Side-chain changes in a nanobody modelled against a Pseudonocardia SnoaL-like protein

The site on this SnoaL-like domain-containing protein from Pseudonocardia posed a mixed chemical problem. Aliphatic and aromatic side chains from helices and strands lay beside a glycine- and alanine-rich loop with little to grip but backbone, and an arginine near the C-terminus added a charge. A nanobody (VHH) had to accommodate all three.

Target sequence: MFEALAGALAAREWDTAAELYAEDVQVTNRFDPDGPVTKTGRAAVRDFFVGLGSKLDSLTIERPTLYPGSDPEYLTAEFDFAAIAGGGAAKFTLPAVFILRVRDGLIIESRDYIGPRQS

Starting nanobody: QVQLQESGGGLVQAGGSLRLSCAASGSLSPNYDAGWYRQAPGKQRELVAAIDDRGETKYANSVKGRFTISRDNAANTVYLQMNSLKPEDTAVYYCNVIDIRSLWNINSYWGQGTQVTVSS

The two are predicted to dock like this:
């Protein structure tokens, strides 16, 4: 599951990444600069990934650690995003934690904690 | 929402120096990356120098040792010190800023350019 998401992002396969999410998924970004934001539905997730692709030359997930929950539907992933933008001119990393709820092989809920750019 | 104002261009004799400034109006995060590009007549725009949010720099081979990029984060201003200027440095110089607020909020801005002309 998480490895498939990481692979799709690295390959810039945004539709493939979105298909890992349930049609009625809820994705919450708690650290959005304008306050917590929830996206509902696979189409919204797909549009978000497409938007990232238009602004980034590269997006990869580095050094992931997976923590299975006591509830088997829950999985926590801790990792760094590594990004390249501006035609290669900007390289940056952001620490991240995703709290995922998975059912029938699809992400049905994601709580995303993406930190600020590491200096 | 962010506008870049370049200044410091002009006409200078070979061997001379100029200092370009790129001042940002509006709100930039402290974590922006910046660069100077140039475009000579009949040529494609090329990267001259870049500086990241940590102050790490890179330069085109044609300007190494002669040009220095720097930044003043308090003033939201990026500089290009150009020494030992040559006629082949003649171009319009453009400032670029990439404001990296978060993974979802990355914005690229360009100045309108400033002419640098180096006479022999």
């Amino acid at each position: 599951m998480f490895e498939a998401l990481a692979g799709a992002l690295a390959a810039r396969e945004w539709d493939t990444a979105a298909e890992l999410y349930a049609e009625d998924v809820q994705v919450t970004n708690r650290f959005d600069p304008d306050g917590p934001v929830t996206k509902t539905g696979r189409a919204a997730v797909r549009d978000f990934f497409v938007g990232l692709g238009s602004k980034l030359d590269s997006l990869t997930i580095e050094r992931p650690t997976l923590y299975p929950g006591s509830d088997p539907e829950y999985l926590t992933a801790e990792f760094d995003f590594a990004a390249i933008a501006g035609g290669g001119a900007a390289k940056f990393t952001l620490p991240a934690v995703f709290i995922l709820r998975v059912r029938d092989g699809l992400i049905i809920e994601s709580r995303d904690y993406i930190g600020p750019r590491q200096s | 929402q962010v506008q870049l104002q370049e200044s410091g261009g002009g006409l200078v004799q070979a061997g001379g120096s100029l200092r370009l400034s790129c001042a940002a109006s509006g709100s930039l995060s402290p974590n922006y990356d910046a660069g100077w590009y140039r475009q000579a007549p009949g040529k494609q725009r090329e990267l001259v120098a870049a500086i990241d949010d940590r102050g790490e720099t890179k330069y085109a081979n044609s300007v190494k040792g002669r040009f220095t990029i720097s930044r003043d984060n308090a003033a939201n201003t990026v500089y290009l010190q150009m020494n030992s200027l040559k006629p082949e440095d003649t171009a319009v110089y453009y400032c670029n800023v990439i404001d990296i607020r978060s993974l979802w909020n990355i914005n690229s801005y360009w100045g309108q350019g400033t002419q640098v002309t180096v006479s022999s």

Residues are numbered sequentially along each chain, without an antibody numbering scheme. All structures and effects on binding were computed from models of the interface, and none was measured.

In the starting model, binder CDR3 residues I100, L103, W104 and I106 covered the target's hydrophobic surface, while binder D33 (CDR1) and D53 (CDR2) formed salt bridges with target R117. Each round mutated the working design, meaning the best one so far. Mutated positions always belong to the binder.

1. The S102->A variant was set against the starting design, and its predicted binding was superior. The CDR3 serine had only grazed target P33 and L94, and alanine made no lasting contact, but neighbouring binder L103 gained target L59. Removing a hydroxyl beside nonpolar residues may have helped the loop settle. The mutation was kept.

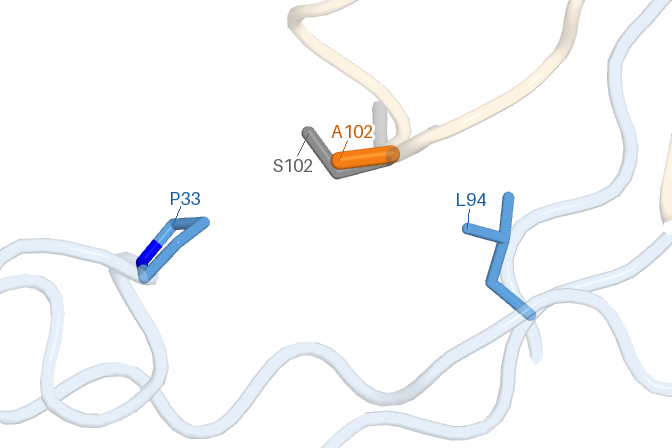
S102->A near target P33 and L94, with the old side chain in gray, the new one in orange and target residues in blue. Only one of the repeated predictions is pictured each time, with dashes for its possible hydrogen bonds; the discussion ignores those that don't recur across predictions.

2. Predicted binding after D33->G/I100->T/L103->R remained comparable. Glycine gave up the salt bridge to target R117, while threonine kept target F92 and hydrogen-bonded to R117. Arginine left the leucine's hydrophobic partners for target I114, G115 and P116, bonding to the I114 backbone. The pose shifted and binder L47, A50 and D52 picked up the target's glycine-rich loop, possibly offsetting the losses. The working design stayed unchanged.

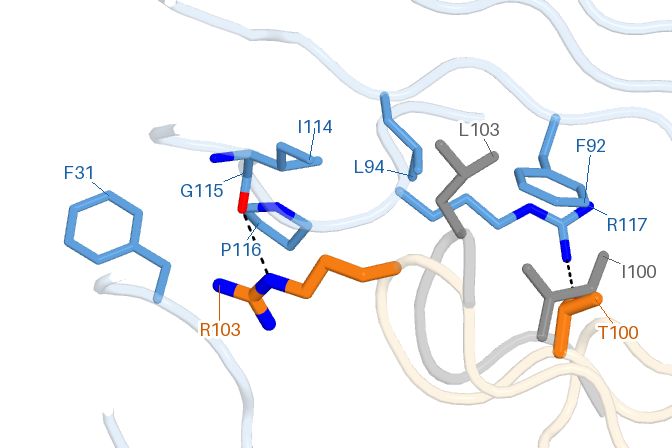
L103->R and I100->T with target F92, L94 and I114 to R117.

3. The N31->W/D52->A/I100->A change greatly decreased predicted affinity and was dropped. Tryptophan retained the backbone hydrogen bond to target R117, and A52 lost only a faint contact with that residue. A100 still touched target F92, but binder I106 no longer did. Thinner hydrophobic packing was a plausible cause, although no single mutation could be blamed.

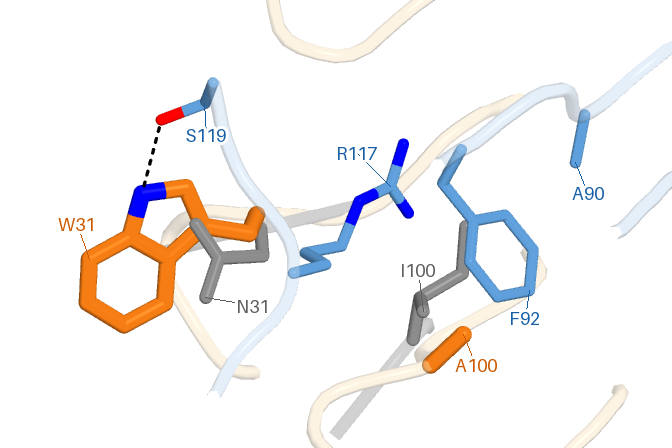
I100->A and N31->W with target A90, F92, R117 and S119.

4. The I100->L/L103->I/N107->S variant was predicted to bind far less well than the working design and was discarded. Binder I100 had rested on target F92, L103 on target L52, L56, L59, F81 and L94, and N107 lightly on target K55. The variant yielded no reliable pose. Both isomer swaps preserved hydrophobicity, so branching may have mattered, but there were no new contacts to test this against.

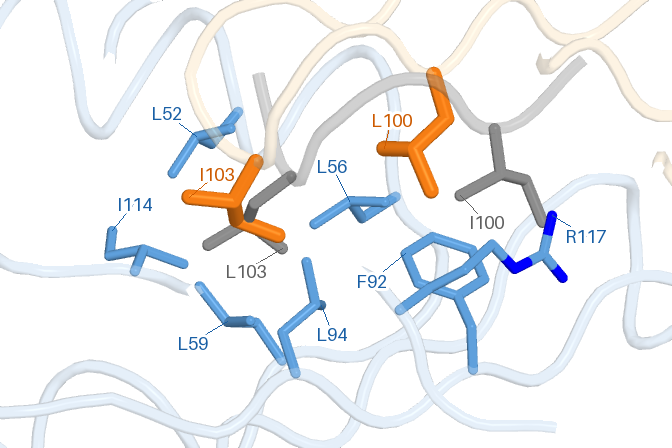
L103->I and I100->L with target L52, L56, L59, F92, L94 and I114.

5. Modelled binding after D33->Y/D52->Y/L103->K deteriorated sharply, and the variant was set aside. The mutations removed the acid paired with target R117, introduced two bulky rings and put a charge at a position that had faced hydrophobic target residues. Any of these might have been costly, and again the complex could not be placed reliably.

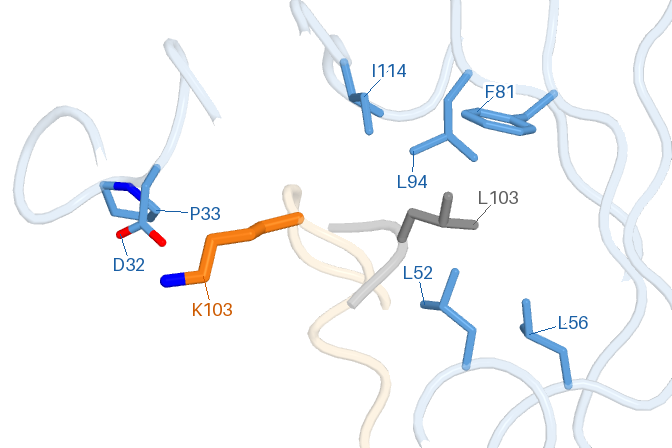
L103->K laid onto the earlier design's pose, near target L52, L56, F81, L94 and I114.

6. The N31->W/D33->L change in CDR1 greatly lowered predicted affinity and was not kept. Tryptophan lay against target P116 and R117 without the former backbone hydrogen bond, and leucine touched target A90 in place of the salt bridge to R117. Binder D52 took up a salt bridge with R117, apparently without making up for the lost polar contacts.

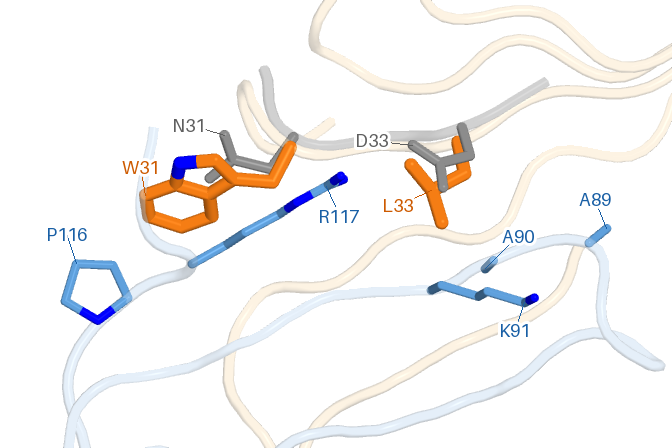
D33->L and N31->W with target A89, A90, K91, P116 and R117.

7. Against the working design, the E56->R/I106->V variant showed superior predicted binding. In CDR2, glutamate had made no steady contact, and arginine just reached target S119. In CDR3, valine kept target L56 but gave up A85 and F92, and binder R54 also lost target S119. These contacts did not explain the gain. Both mutations were carried forward.

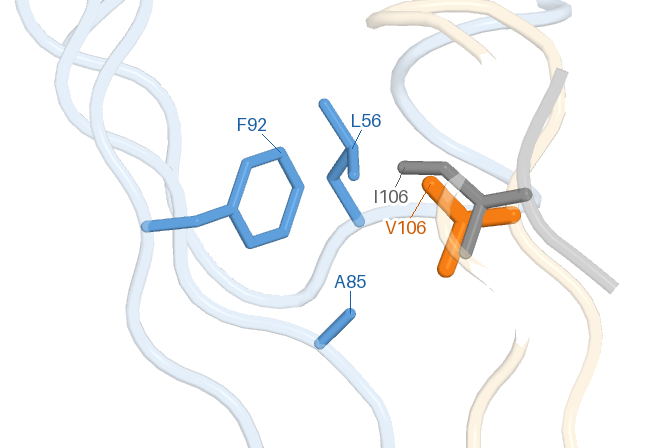
I106->V with target L56, A85 and F92.

8. Computed binding after A34->S/D53->N/S108->I improved. S34 brushed target A89, and asparagine exchanged the salt bridge to target R117 for a hydrogen bond. Isoleucine lay against target G86, where serine had made no contact. Binder Y37 and N96 also gained hydrogen bonds to the G86 backbone, and binder A50 met target A89. A closer hold on this loop, whose small residues leave the backbone accessible, probably contributed. All three mutations were retained.

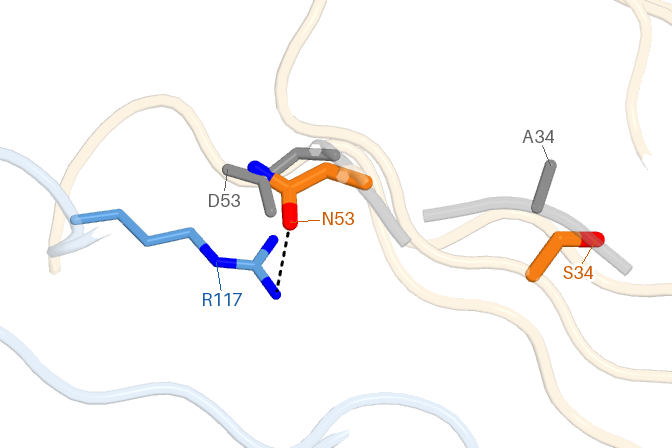
D53->N and A34->S with target R117.

9. The I98->V change did not appreciably alter predicted affinity. The shorter CDR3 side chain kept target A85 and A90 and lost G86, suggesting that the extra carbon contributed little. The working design retained isoleucine.

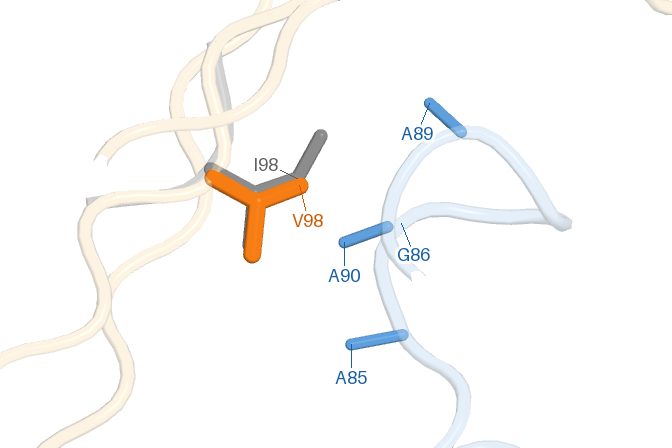
I98->V with target A85, G86, A89 and A90.

10. The L103->F variant was compared with the working design, and its predicted binding was inferior. The ring kept target L52, F81, L94 and I114 and added F48 and L59. However, binder W104 lost target I114 and binder V106 lost target L56. The larger residue seemed to gain contacts at its neighbours' expense, and leucine stayed.

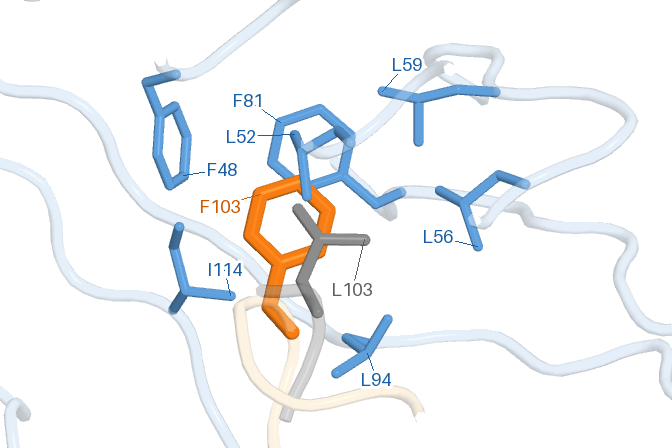
L103->F among target F48, L52, L56, L59, F81, L94 and I114.

11. Predicted binding after I100->Q deteriorated greatly. Glutamine still touched target F92 but no longer R117, and binder A50, N96 and I98 lost contacts with target A89 or G86. A long, polar side chain probably made a poorer support against the aromatic ring than a compact, β-branched one. Isoleucine was retained.

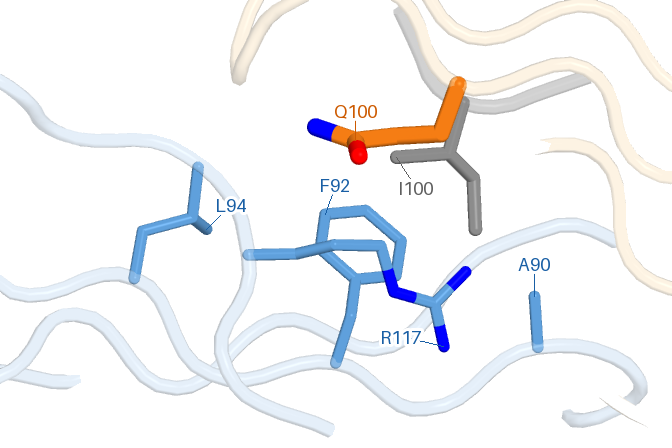
I100->Q with target A90, F92, L94 and R117.

12. The N53->W change left predicted affinity essentially as it was. Tryptophan gave up the hydrogen bond to target R117 but lay against R117 and S119 and bonded to the S119 backbone. This CDR2 position appeared to have room for an even exchange. The mutation was not adopted.

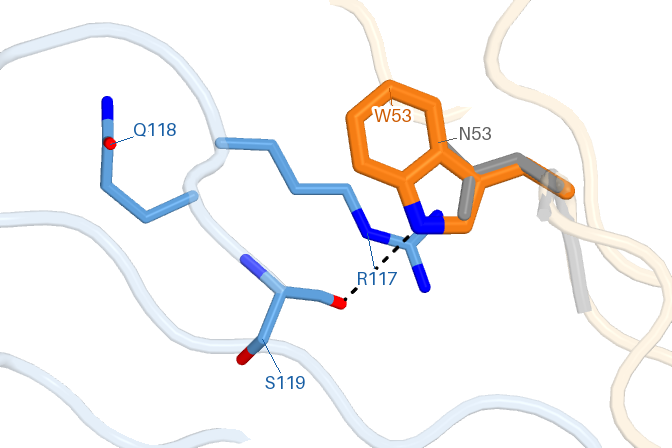
N53->W with target R117, Q118 and S119.

13. The N53->H/R56->G/W104->S variant was indistinguishable from the working design in predicted binding and did not replace it. Histidine preserved the hydrogen bond to target R117, and glycine lost a marginal contact with target S119. Tryptophan had covered target N29, F31, D32, F48 and I114, whereas serine reached only F48. The large ring thus seemed less important than its footprint implied, at least in this combination.

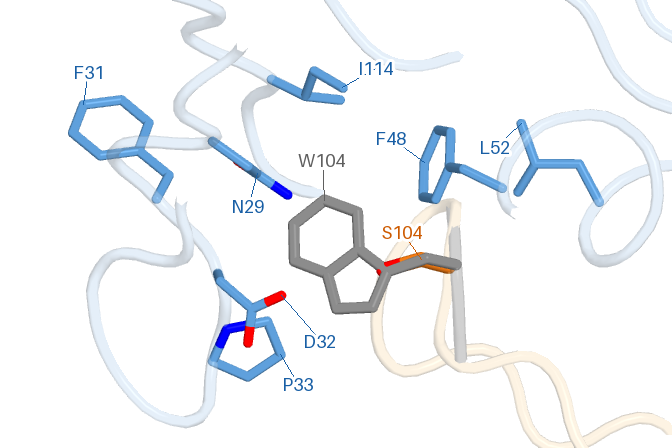
W104->S with target N29, F31, D32, F48 and I114.

14. Modelled binding after G35->F/L103->F/N107->A fell steeply, and the variant was rejected. F103 made the same contacts as in round 10, and A107 lost a light touch on target K55. F35 pressed on target A89, while binder D33, Y37 and A50 lost contacts with target A90, G86 and A89, respectively. The drop exceeded that for L103->F alone, perhaps because a ring in place of glycine pushed the target loop away.

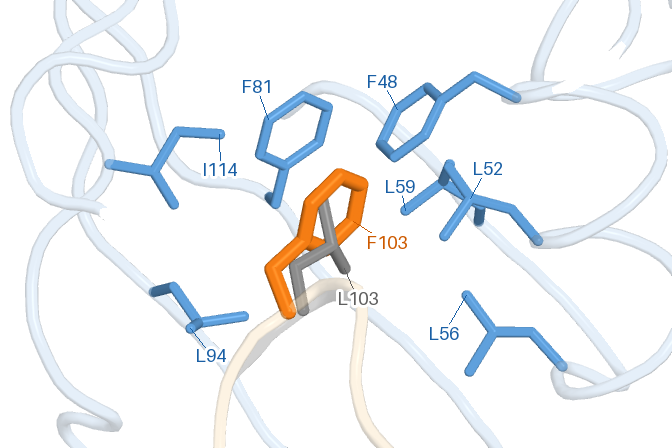
L103->F with target F48, L52, L59, F81, L94 and I114.

15. The K58->S change increased predicted affinity. The CDR2 lysine had hydrogen-bonded to the backbone of target G88, and serine made no steady contact. Binder framework residue L47 now packed against G88, so removing the long, charged side chain may have allowed a closer fit worth more than the bond. This variant became the working design.

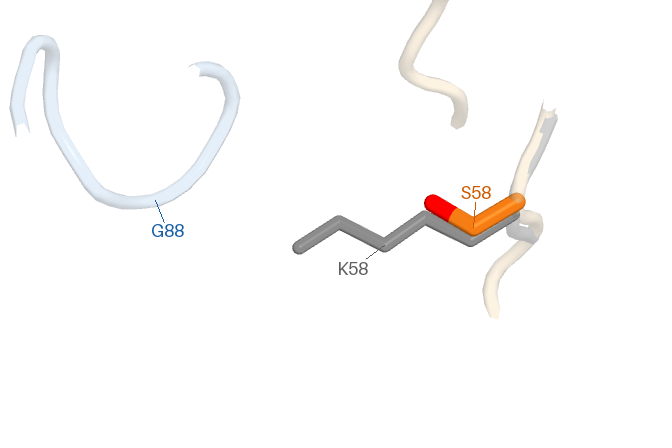
K58->S with target G88.

16. The R56->G variant matched the working design in predicted binding and was not taken forward. Only the faint contact with target S119 disappeared. The gain in round 7 therefore probably owed less to the arginine itself than to removal of the glutamate or to I106->V.

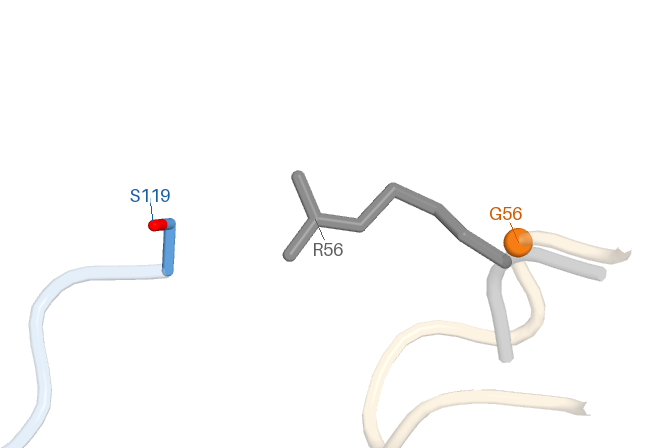
R56->G with target S119.

17. Computed binding after D52->F deteriorated markedly. Aspartate had only skimmed target R117, whereas phenylalanine lay across target A89, A90 and K91. Binder D33 and I98 gained contacts in that stretch, but binder V106 lost target L56. The ring may have disturbed the seating of the loop, or the lost charge near R117 may have mattered. Aspartate stayed.

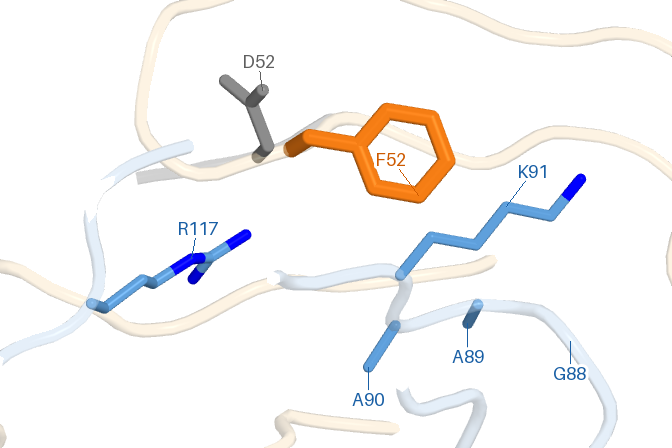
D52->F with target G88 to K91 and R117.

18. The L103->R change greatly decreased predicted affinity and was discarded. Arginine abandoned target L52, F81 and L94, lying instead against F31 and I114 and bonding to the I114 backbone. Binder W104 moved onto target L52, L56 and L59, losing N29 and D32. The charge appeared ill-suited to this hydrophobic surface, and its tolerance in round 2 may have depended on the accompanying mutations and shifted pose.

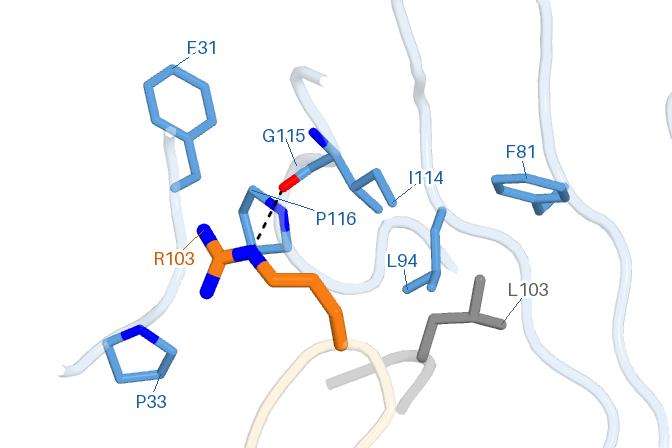
L103->R with target F31, F81, L94, I114, G115 and P116.

The best design overall came from round 15 and carried A34->S/D53->N/E56->R/K58->S/S102->A/I106->V/S108->I. Its interface was modelled with confidence, and it was predicted to bind far better than the starting nanobody.

Final nanobody: QVQLQESGGGLVQAGGSLRLSCAASGSLSPNYDSGWYRQAPGKQRELVAAIDNRGRTSYANSVKGRFTISRDNAANTVYLQMNSLKPEDTAVYYCNVIDIRALWNVNIYWGQGTQVTVSS

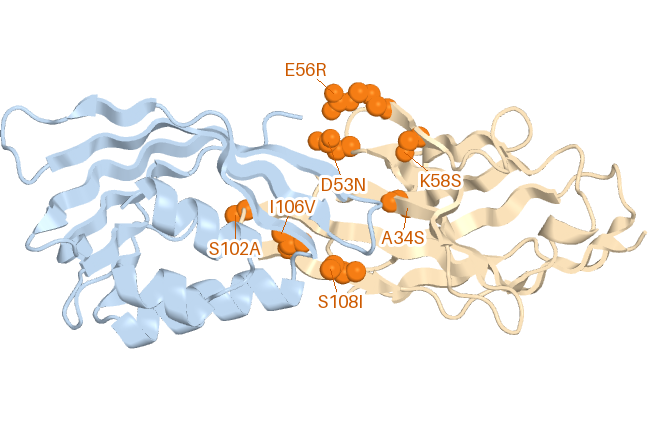
The final complex, with the target in pale blue, the binder in pale orange and side chains that differ from the start as orange spheres.

The predictions favored a binder that engaged three parts of this target. On the hydrophobic surface, they favored leucine at binder position 103, against target L52, F81, L94 and I114, and isoleucine at 100, against target F92. Binder W104 and V106 extended this patch, although W104 was replaceable in one combination. Along target A85 to A90, they favored a close fit, with backbone hydrogen bonds from binder Y37 and N96, nonpolar packing from L47, A50, I98 and I108, and a small residue at 58. At target R117, the favored arrangement kept the backbone bond from binder N31 and the salt bridge from D33, while position 53 accepted several neutral side chains.

The predictions disfavored phenylalanine or a lone change to arginine at 103, glutamine at 100 and phenylalanine at 52. Aromatic residues at 31, 33 and 35 also appeared only in much poorer variants, though always alongside other mutations. Added bulk repeatedly brought new contacts without better predicted binding.